The target is an anti-sigma-F factor Fin family protein from Selenomonadales.

Target sequence: MKIFYTCDYCGQAIDTIEVDQVDEARFGFDCLTAEERETLIRVDSLTNTMFVQSLCDACIERLGLDDGDLPAARHIWPVH

Starting binder sequence: RRRVTLLFLRVVLAFERGGSRRRIRRYARKARRMLRRMLRRDPGDESLQKMLRMIEAILREVEAELAEEAANN

This is the structural model for those sequences.
Amino acid sequence: MKIFYTCDYCGQAIDTIEVDQVDEARFGFDCLTAEERETLIRVDSLTNTMFVQSLCDACIERLGLDDGDLPAARHIWPVH
Amino acid sequence: RRRVTLLFLRVVLAFERGGSRRRIRRYARKARRMLRRMLRRDPGDESLQKMLRMIEAILREVEAELAEEAANN
């Protein structure tokens, strides 16, 4: 089965993983609420593919989610 | 809520793929902070508790790997 990750914000493909079987604990799917699993995870049995919504690296940067704890918020260029 | 869940799934993906350990550490530290803040407001949320435990486990492994790499230099 293939697990296909796409960005929930921009729709870009993030990655594809191929596994013999999906272990929900290994991929963290068992941490989600029932609503989150229904809205973020879909299975297409015709293609034997699982689709998972996540965030691509570009959107993570755009949202300020890649800096951990920047001491003065995110870097901007105030050198005008 | 959705944003931290999406970030959490990205961290787990990167960890499974063997991606950049420094990137995984950055994303996971951010997710940990967001999850801790949310759990202060809703400490009984089992979904958030599970996410935080997994994030912390990932951080322990990634930080140990980075420390080992530094020691080998």

All structures and binding effects described here are computed predictions, not measurements.

## Variant 1: R2M/R23N

In the starting binder, Arg2 and Arg23 form salt bridges with target Asp8 and Asp57, respectively. Replacing both leaves predicted binding about the same, so the starting design remains the current lead. Met2 rests against target Leu40, while Asn23 has no lasting partner. The nonpolar contact may offset the lost charge pairs, or those pairs may contribute little.

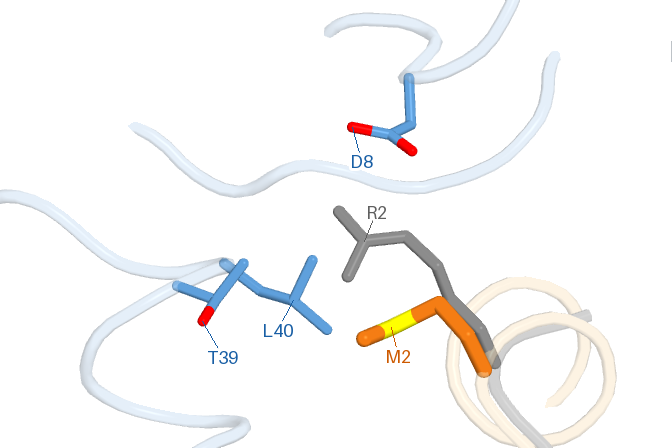
R2M near target Asp8, Thr39 and Leu40, with the old side chain in gray, the new one in orange and target residues in blue. These views use one predicted model apiece and draw its polar contacts as dashes; the text follows the consensus of the predictions, so the two can differ.

## Variant 2: R17V

Binder Arg17 lies against target Asp15 and Ile17 and pairs with the aspartate's charge. Valine makes little difference to predicted binding and is not kept. It only grazes those residues, suggesting that this salt bridge can be spared when the others remain.

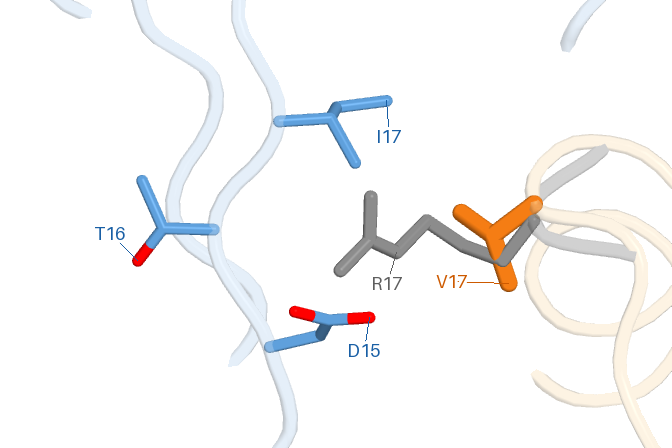
R17V beside target Asp15, Thr16 and Ile17.

## Variant 3: R3D

This replacement reverses the charge of binder Arg3, which touches target Leu65. Predicted binding holds steady, and the current lead stays. Asp3 forms a hydrogen bond with target Tyr9, perhaps trading one modest interaction for another.

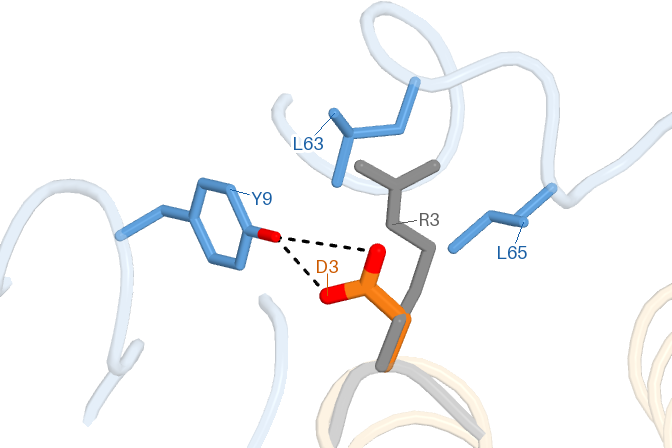
R3D with target Tyr9, Leu63 and Leu65.

## Variant 4: R2K

Binder Arg2, the partner of target Asp8, becomes lysine. No appreciable change in binding is predicted, so arginine stays. Lys2 preserves the salt bridge, as expected of another long, positively charged side chain.

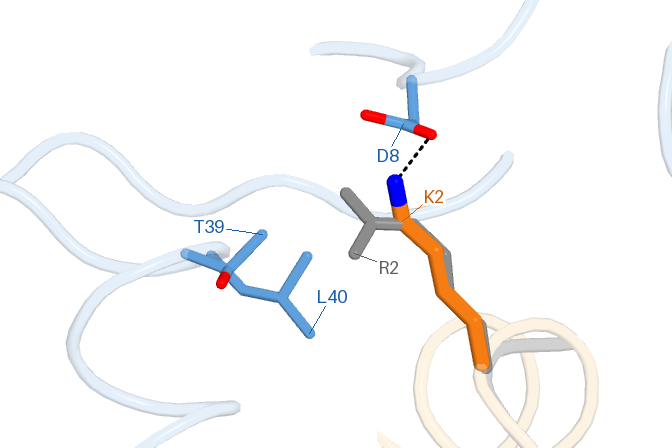
R2K near target Asp8, Thr39 and Leu40.

## Variant 5: V12A/K50R

Binder Val12 contacts target Phe27, and Lys50, in the binder's third helix, contacts target Cys31. The variant is predicted to bind much like the current lead and is set aside. Ala12 still reaches Phe27, while Arg50 stays against Cys31 and adds a hydrogen bond to the backbone of target Asp30. Keeping the original partners may explain the tolerance.

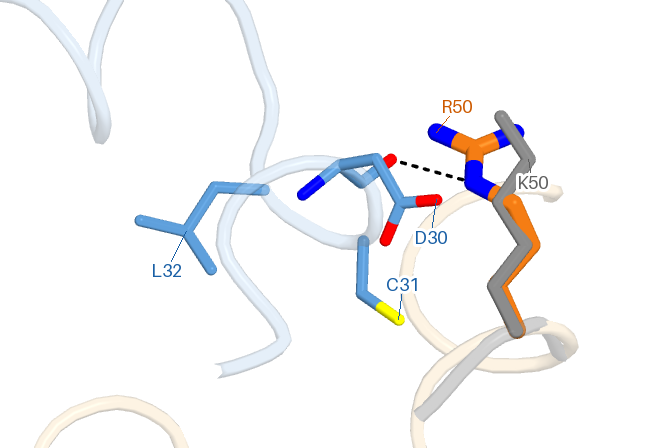
K50R beside target Asp30, Cys31 and Leu32.

## Variant 6: L6Q/R10G

Leu6, in the binder's first helix, nestles among target Asp8, Leu40, Gln53, Ser54 and Leu55. A turn away, binder Arg10 touches target Ile14 and Ile60 and forms a salt bridge with Asp57. Together, the replacements are predicted to impair binding, and neither is kept.

Gln6 retains most of leucine's neighbors and hydrogen-bonds to Asp8, but Gly10 keeps only a backbone hydrogen bond to Ser54. Likely costs include the lost arginine contacts, a polar group in a partly nonpolar site and glycine's tendency to loosen helices. Their shares cannot be separated.

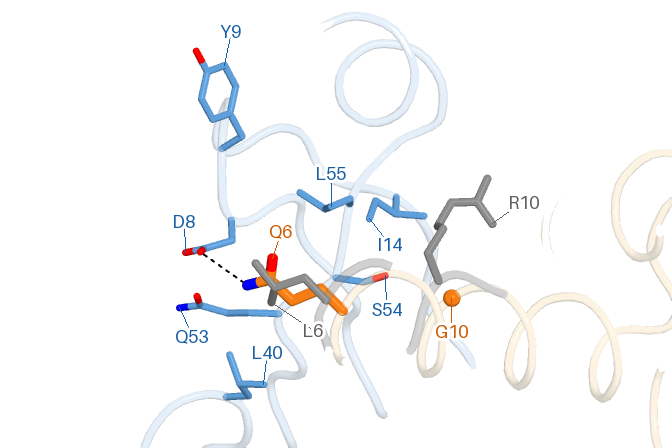
L6Q/R10G among target Asp8, Ile14, Leu40, Ser54 and Leu55.

## Variant 7: E16D

Binder Glu16 lies along target Arg26 and Phe27, forming a salt bridge with the arginine. Shortening it has essentially no effect on predicted binding, and the current lead stands. Asp16 keeps the charge pair but loses the packing, which therefore seems to matter little.

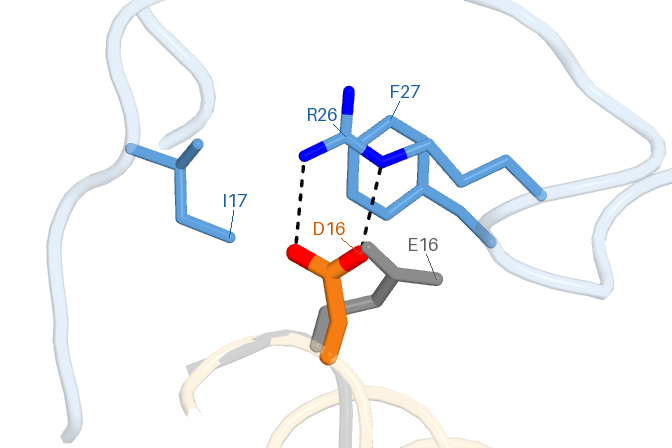
E16D with target Ile17, Arg26 and Phe27.

## Variant 8: R10K/E16Q

Binder Arg10 and Glu16 pair with the opposite charges of target Asp57 and Arg26, respectively. Predicted binding is similar after these replacements, which are not carried forward. Lys10 loses target Ile14 but holds on to Ser54, Asp57 and Ile60, and Gln16 hydrogen-bonds to Arg26 in place of the salt bridge. Both appear to preserve enough of the original chemistry.

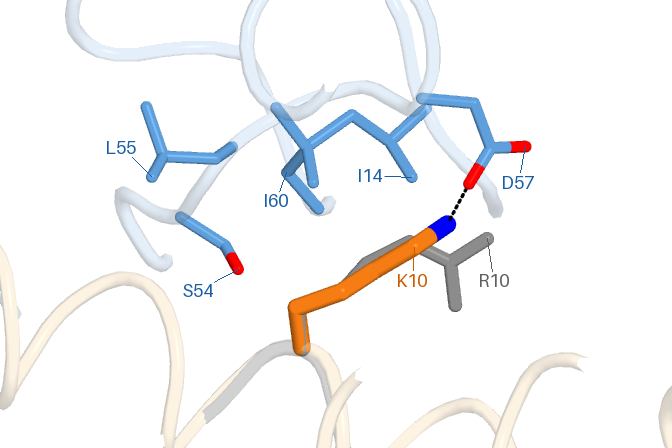
R10K near target Ile14, Ser54, Asp57 and Ile60.

## Variant 9: M54Y

Met54, in the binder's third helix, sits against target Gly28. Tyrosine is predicted to neither improve nor impair binding, so methionine stays. Tyr54 keeps that contact and hydrogen-bonds to the backbone of target Arg26, while binder Arg10 loses touch with target Ile14. Small gains and losses may cancel.

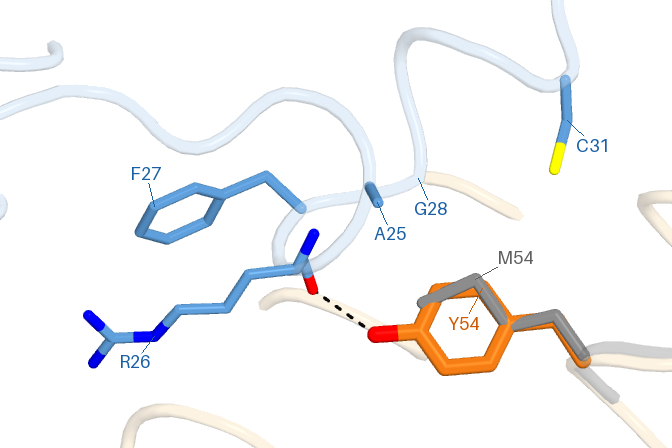
M54Y beside target Arg26, Phe27 and Gly28.

## Variant 10: R1L

Arg1, at the binder's N-terminus just before the first helix, forms a salt bridge with target Glu36. Leucine is predicted to improve binding, and this variant becomes the current lead. Leu1 gives up the charge pair and settles against target Thr39 and Leu40. The new packing may help, but so may simply removing a long, flexible side chain that is costly to hold in place.

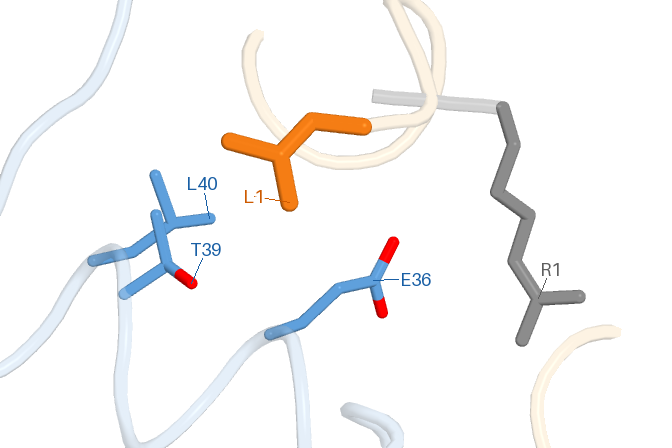
R1L near target Glu36, Thr39 and Leu40, with the old binder overlaid on the new pose.

## Variant 11: L1G/M51Q

The binder's new Leu1 contacts target Thr39 and Leu40, and its Met51 contacts target Cys31 and Leu32. Replacing both is predicted to improve binding greatly, making this the current lead.

Gly1 only brushes target Glu36, and Gln51 makes just glancing contact with Cys31 and Glu36. Binder Phe8 now reaches Leu32. Less bulk at the terminus might let the first helix seat better, but the contacts do not explain so large a gain, and this variant alone cannot assign it to either replacement.

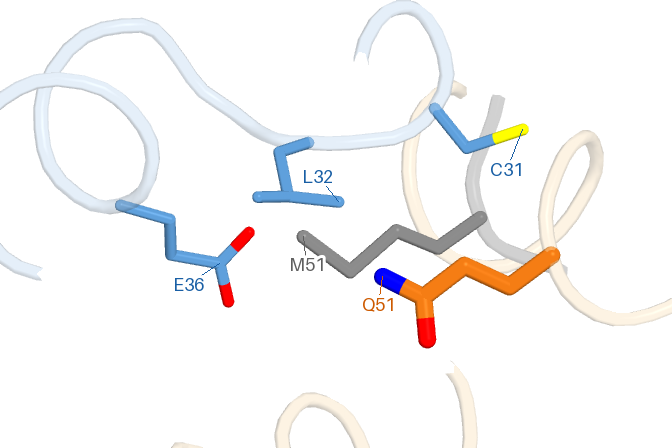
M51Q with target Cys31, Leu32 and Glu36.

## Variant 12: R37E/Q51M

Binder Arg37, in the second helix, has no persistent target contact, and Gln51 only skims target Cys31 and Glu36. Predicted binding stays level, so the current lead is retained. Glu37 also finds no partner, while Met51 returns to target Cys31 and Leu32, and binder Phe8 loses Leu32. The previous gain survives the return of methionine, which points to Gly1 as its main source, provided Glu37 is not masking a loss.

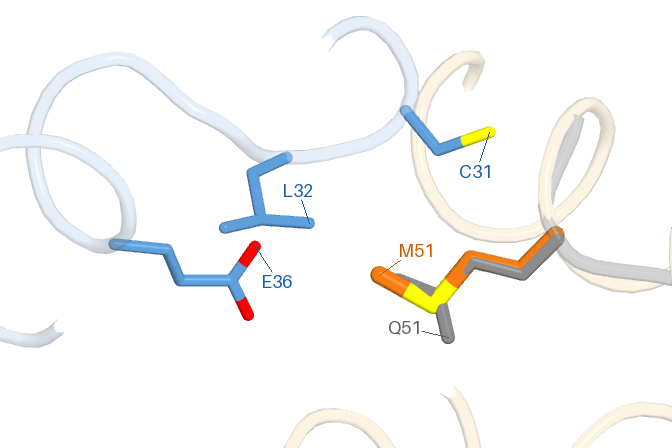
Q51M with target Cys31, Leu32 and Glu36.

## Variant 13: T5Y/F8I

Binder Thr5 fits against target Leu32, Glu36 and Leu40 and hydrogen-bonds to the glutamate. Binder Phe8 covers target Gly28, Cys31 and Leu32. This pair of replacements is predicted to impair binding severely and is dropped.

Tyr5 loses the hydrogen bond and Leu40, Ile8 makes no stable contact, and binder Leu9 parts from Leu32. Tyrosine may be too large for threonine's niche, and isoleucine too short to stand in for the aromatic ring. Either or both could be responsible.

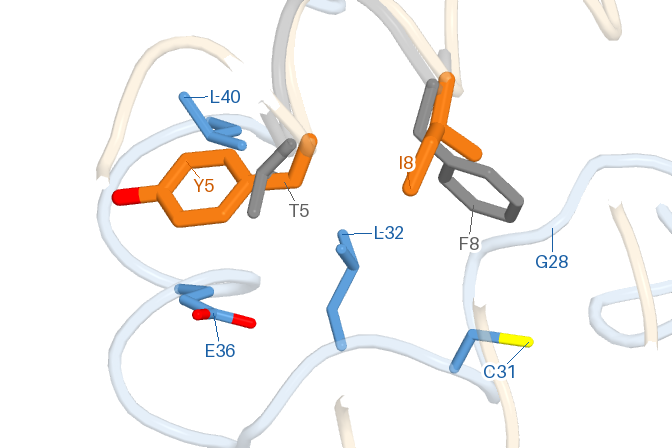
T5Y/F8I among target Gly28, Cys31, Leu32, Glu36 and Leu40.

## Variant 14: R41V

Arg41, in the binder's second helix, has no regular partner on the target. With valine, predicted binding is essentially unchanged, and the current lead stays. Val41 does not engage the target either, probably because the position lies outside the interface.

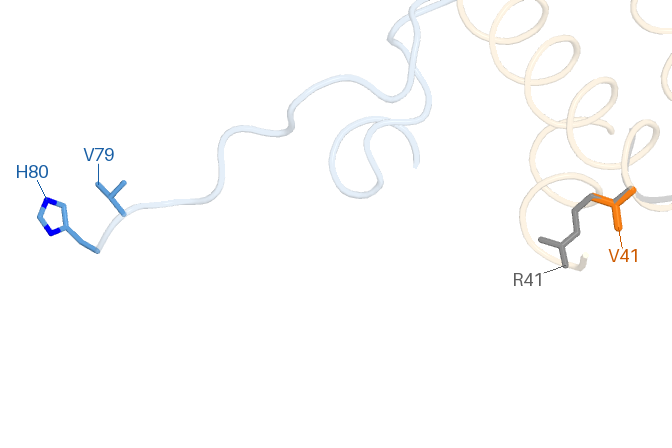
R41V with target Val79 and His80.

## Variant 15: R17L/R23N

Binder Arg17 and Arg23 form salt bridges with target Asp15 and Asp57, respectively. Replacing them together is predicted to impair binding, so both arginines stay. Leu17 still touches target Asp15 and Ile17 but offers no charge, and Asn23 disengages.

Each arginine was dispensable in an earlier variant, so losing both may remove too much attraction to this acidic surface. An effect of leucine itself, or of the changed lead, is also possible.

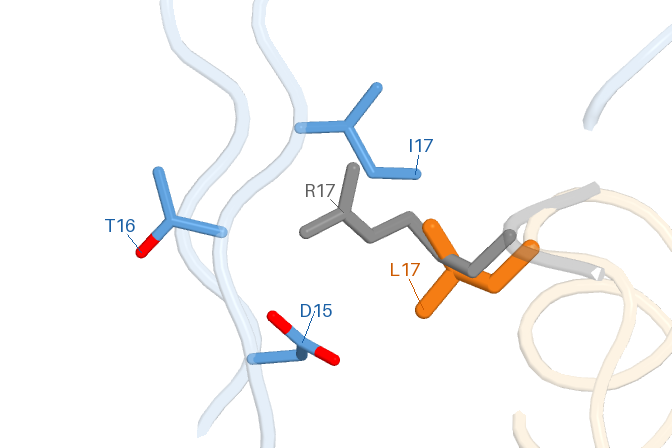
R17L beside target Asp15, Thr16 and Ile17.

## Variant 16: K50Y

Binder Lys50 leans on target Cys31. Tyrosine here is predicted to impair binding and is not adopted. Tyr50 keeps that contact, but binder Leu13 and Tyr27 lose their contacts with target Asp15 and Asp66, respectively. Since arginine was tolerated, positive charge or flexibility near target Asp30 may matter, though the local contacts do not settle this.

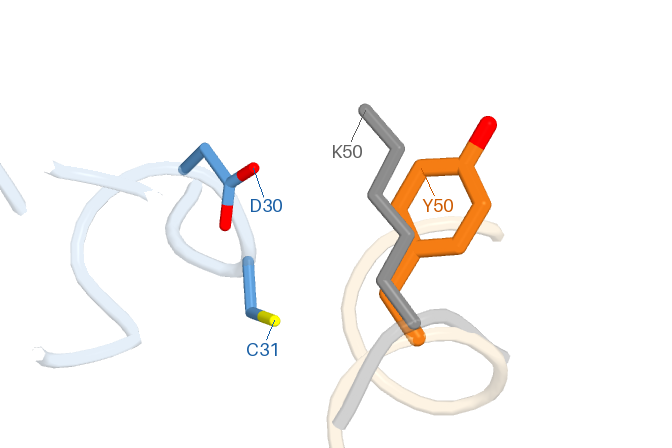
K50Y beside target Asp30 and Cys31.

## Variant 17: V12T/Y27R

Binder Val12 touches target Phe27, while binder Tyr27 hydrogen-bonds to target Asp57 and lies against Ile60 and Asp66. The variant roughly matches the current lead in predicted binding and is not kept.

Thr12 adds a hydrogen bond to the backbone of target Phe27, and Arg27 forms salt bridges with Asp57 and Asp66. Binder Arg23 loses its packing against Asp57. The new polar interactions may do little more than repay the cost of displacing water.

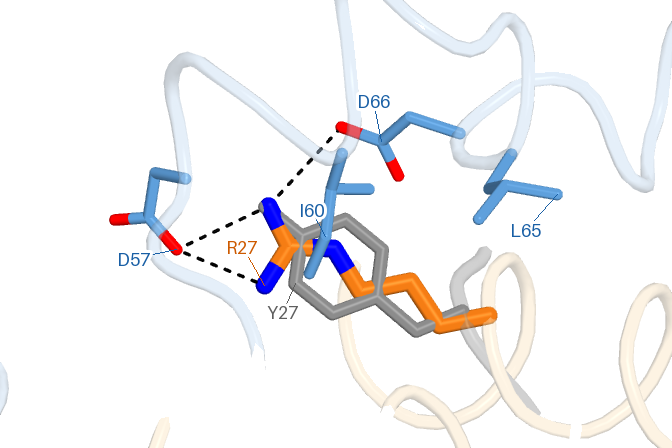
Y27R near target Asp57, Ile60, Leu65 and Asp66.

## Final design

The best design overall is variant 11, which differs from the start by R1G/M51Q. It is predicted to bind far better, and its interface is modelled with confidence.

Final binder sequence: GRRVTLLFLRVVLAFERGGSRRRIRRYARKARRMLRRMLRRDPGDESLQKQLRMIEAILREVEAELAEEAANN

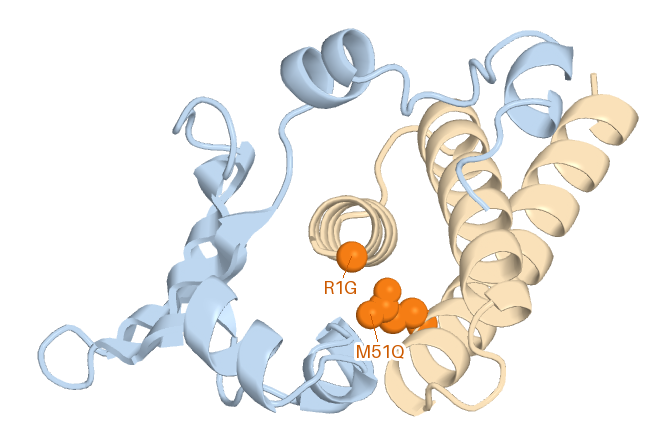
The final complex, with the target in pale blue, the binder in pale orange and the R1G/M51Q changes as orange spheres.

## What the target wants

The predictions favor an interface built on the binder's first helix. Small, hydrogen-bonding Thr5 and aromatic Phe8 fit around target Leu32, nonpolar Leu6 sits by target Leu40 and Leu55, and a long positive side chain at binder position 10 reaches target Asp57. These positions were changed in pairs, so their individual importance is uncertain. At binder position 1, leucine is favored over arginine, and glycine appears better still.

Around this core, the predictions favor arginine at one or both of binder positions 17 and 23, and lysine or arginine at 50. Binder positions 2, 3, 12, 16, 27, 37, 41, 51 and 54 tolerate the replacements tried, and extra polar contacts there bring no clear predicted gain. The changes to avoid in the binder are bulk at 5 combined with loss of the ring at 8, a polar residue at 6 combined with glycine at 10, removal of both charges at 17 and 23, and tyrosine at 50.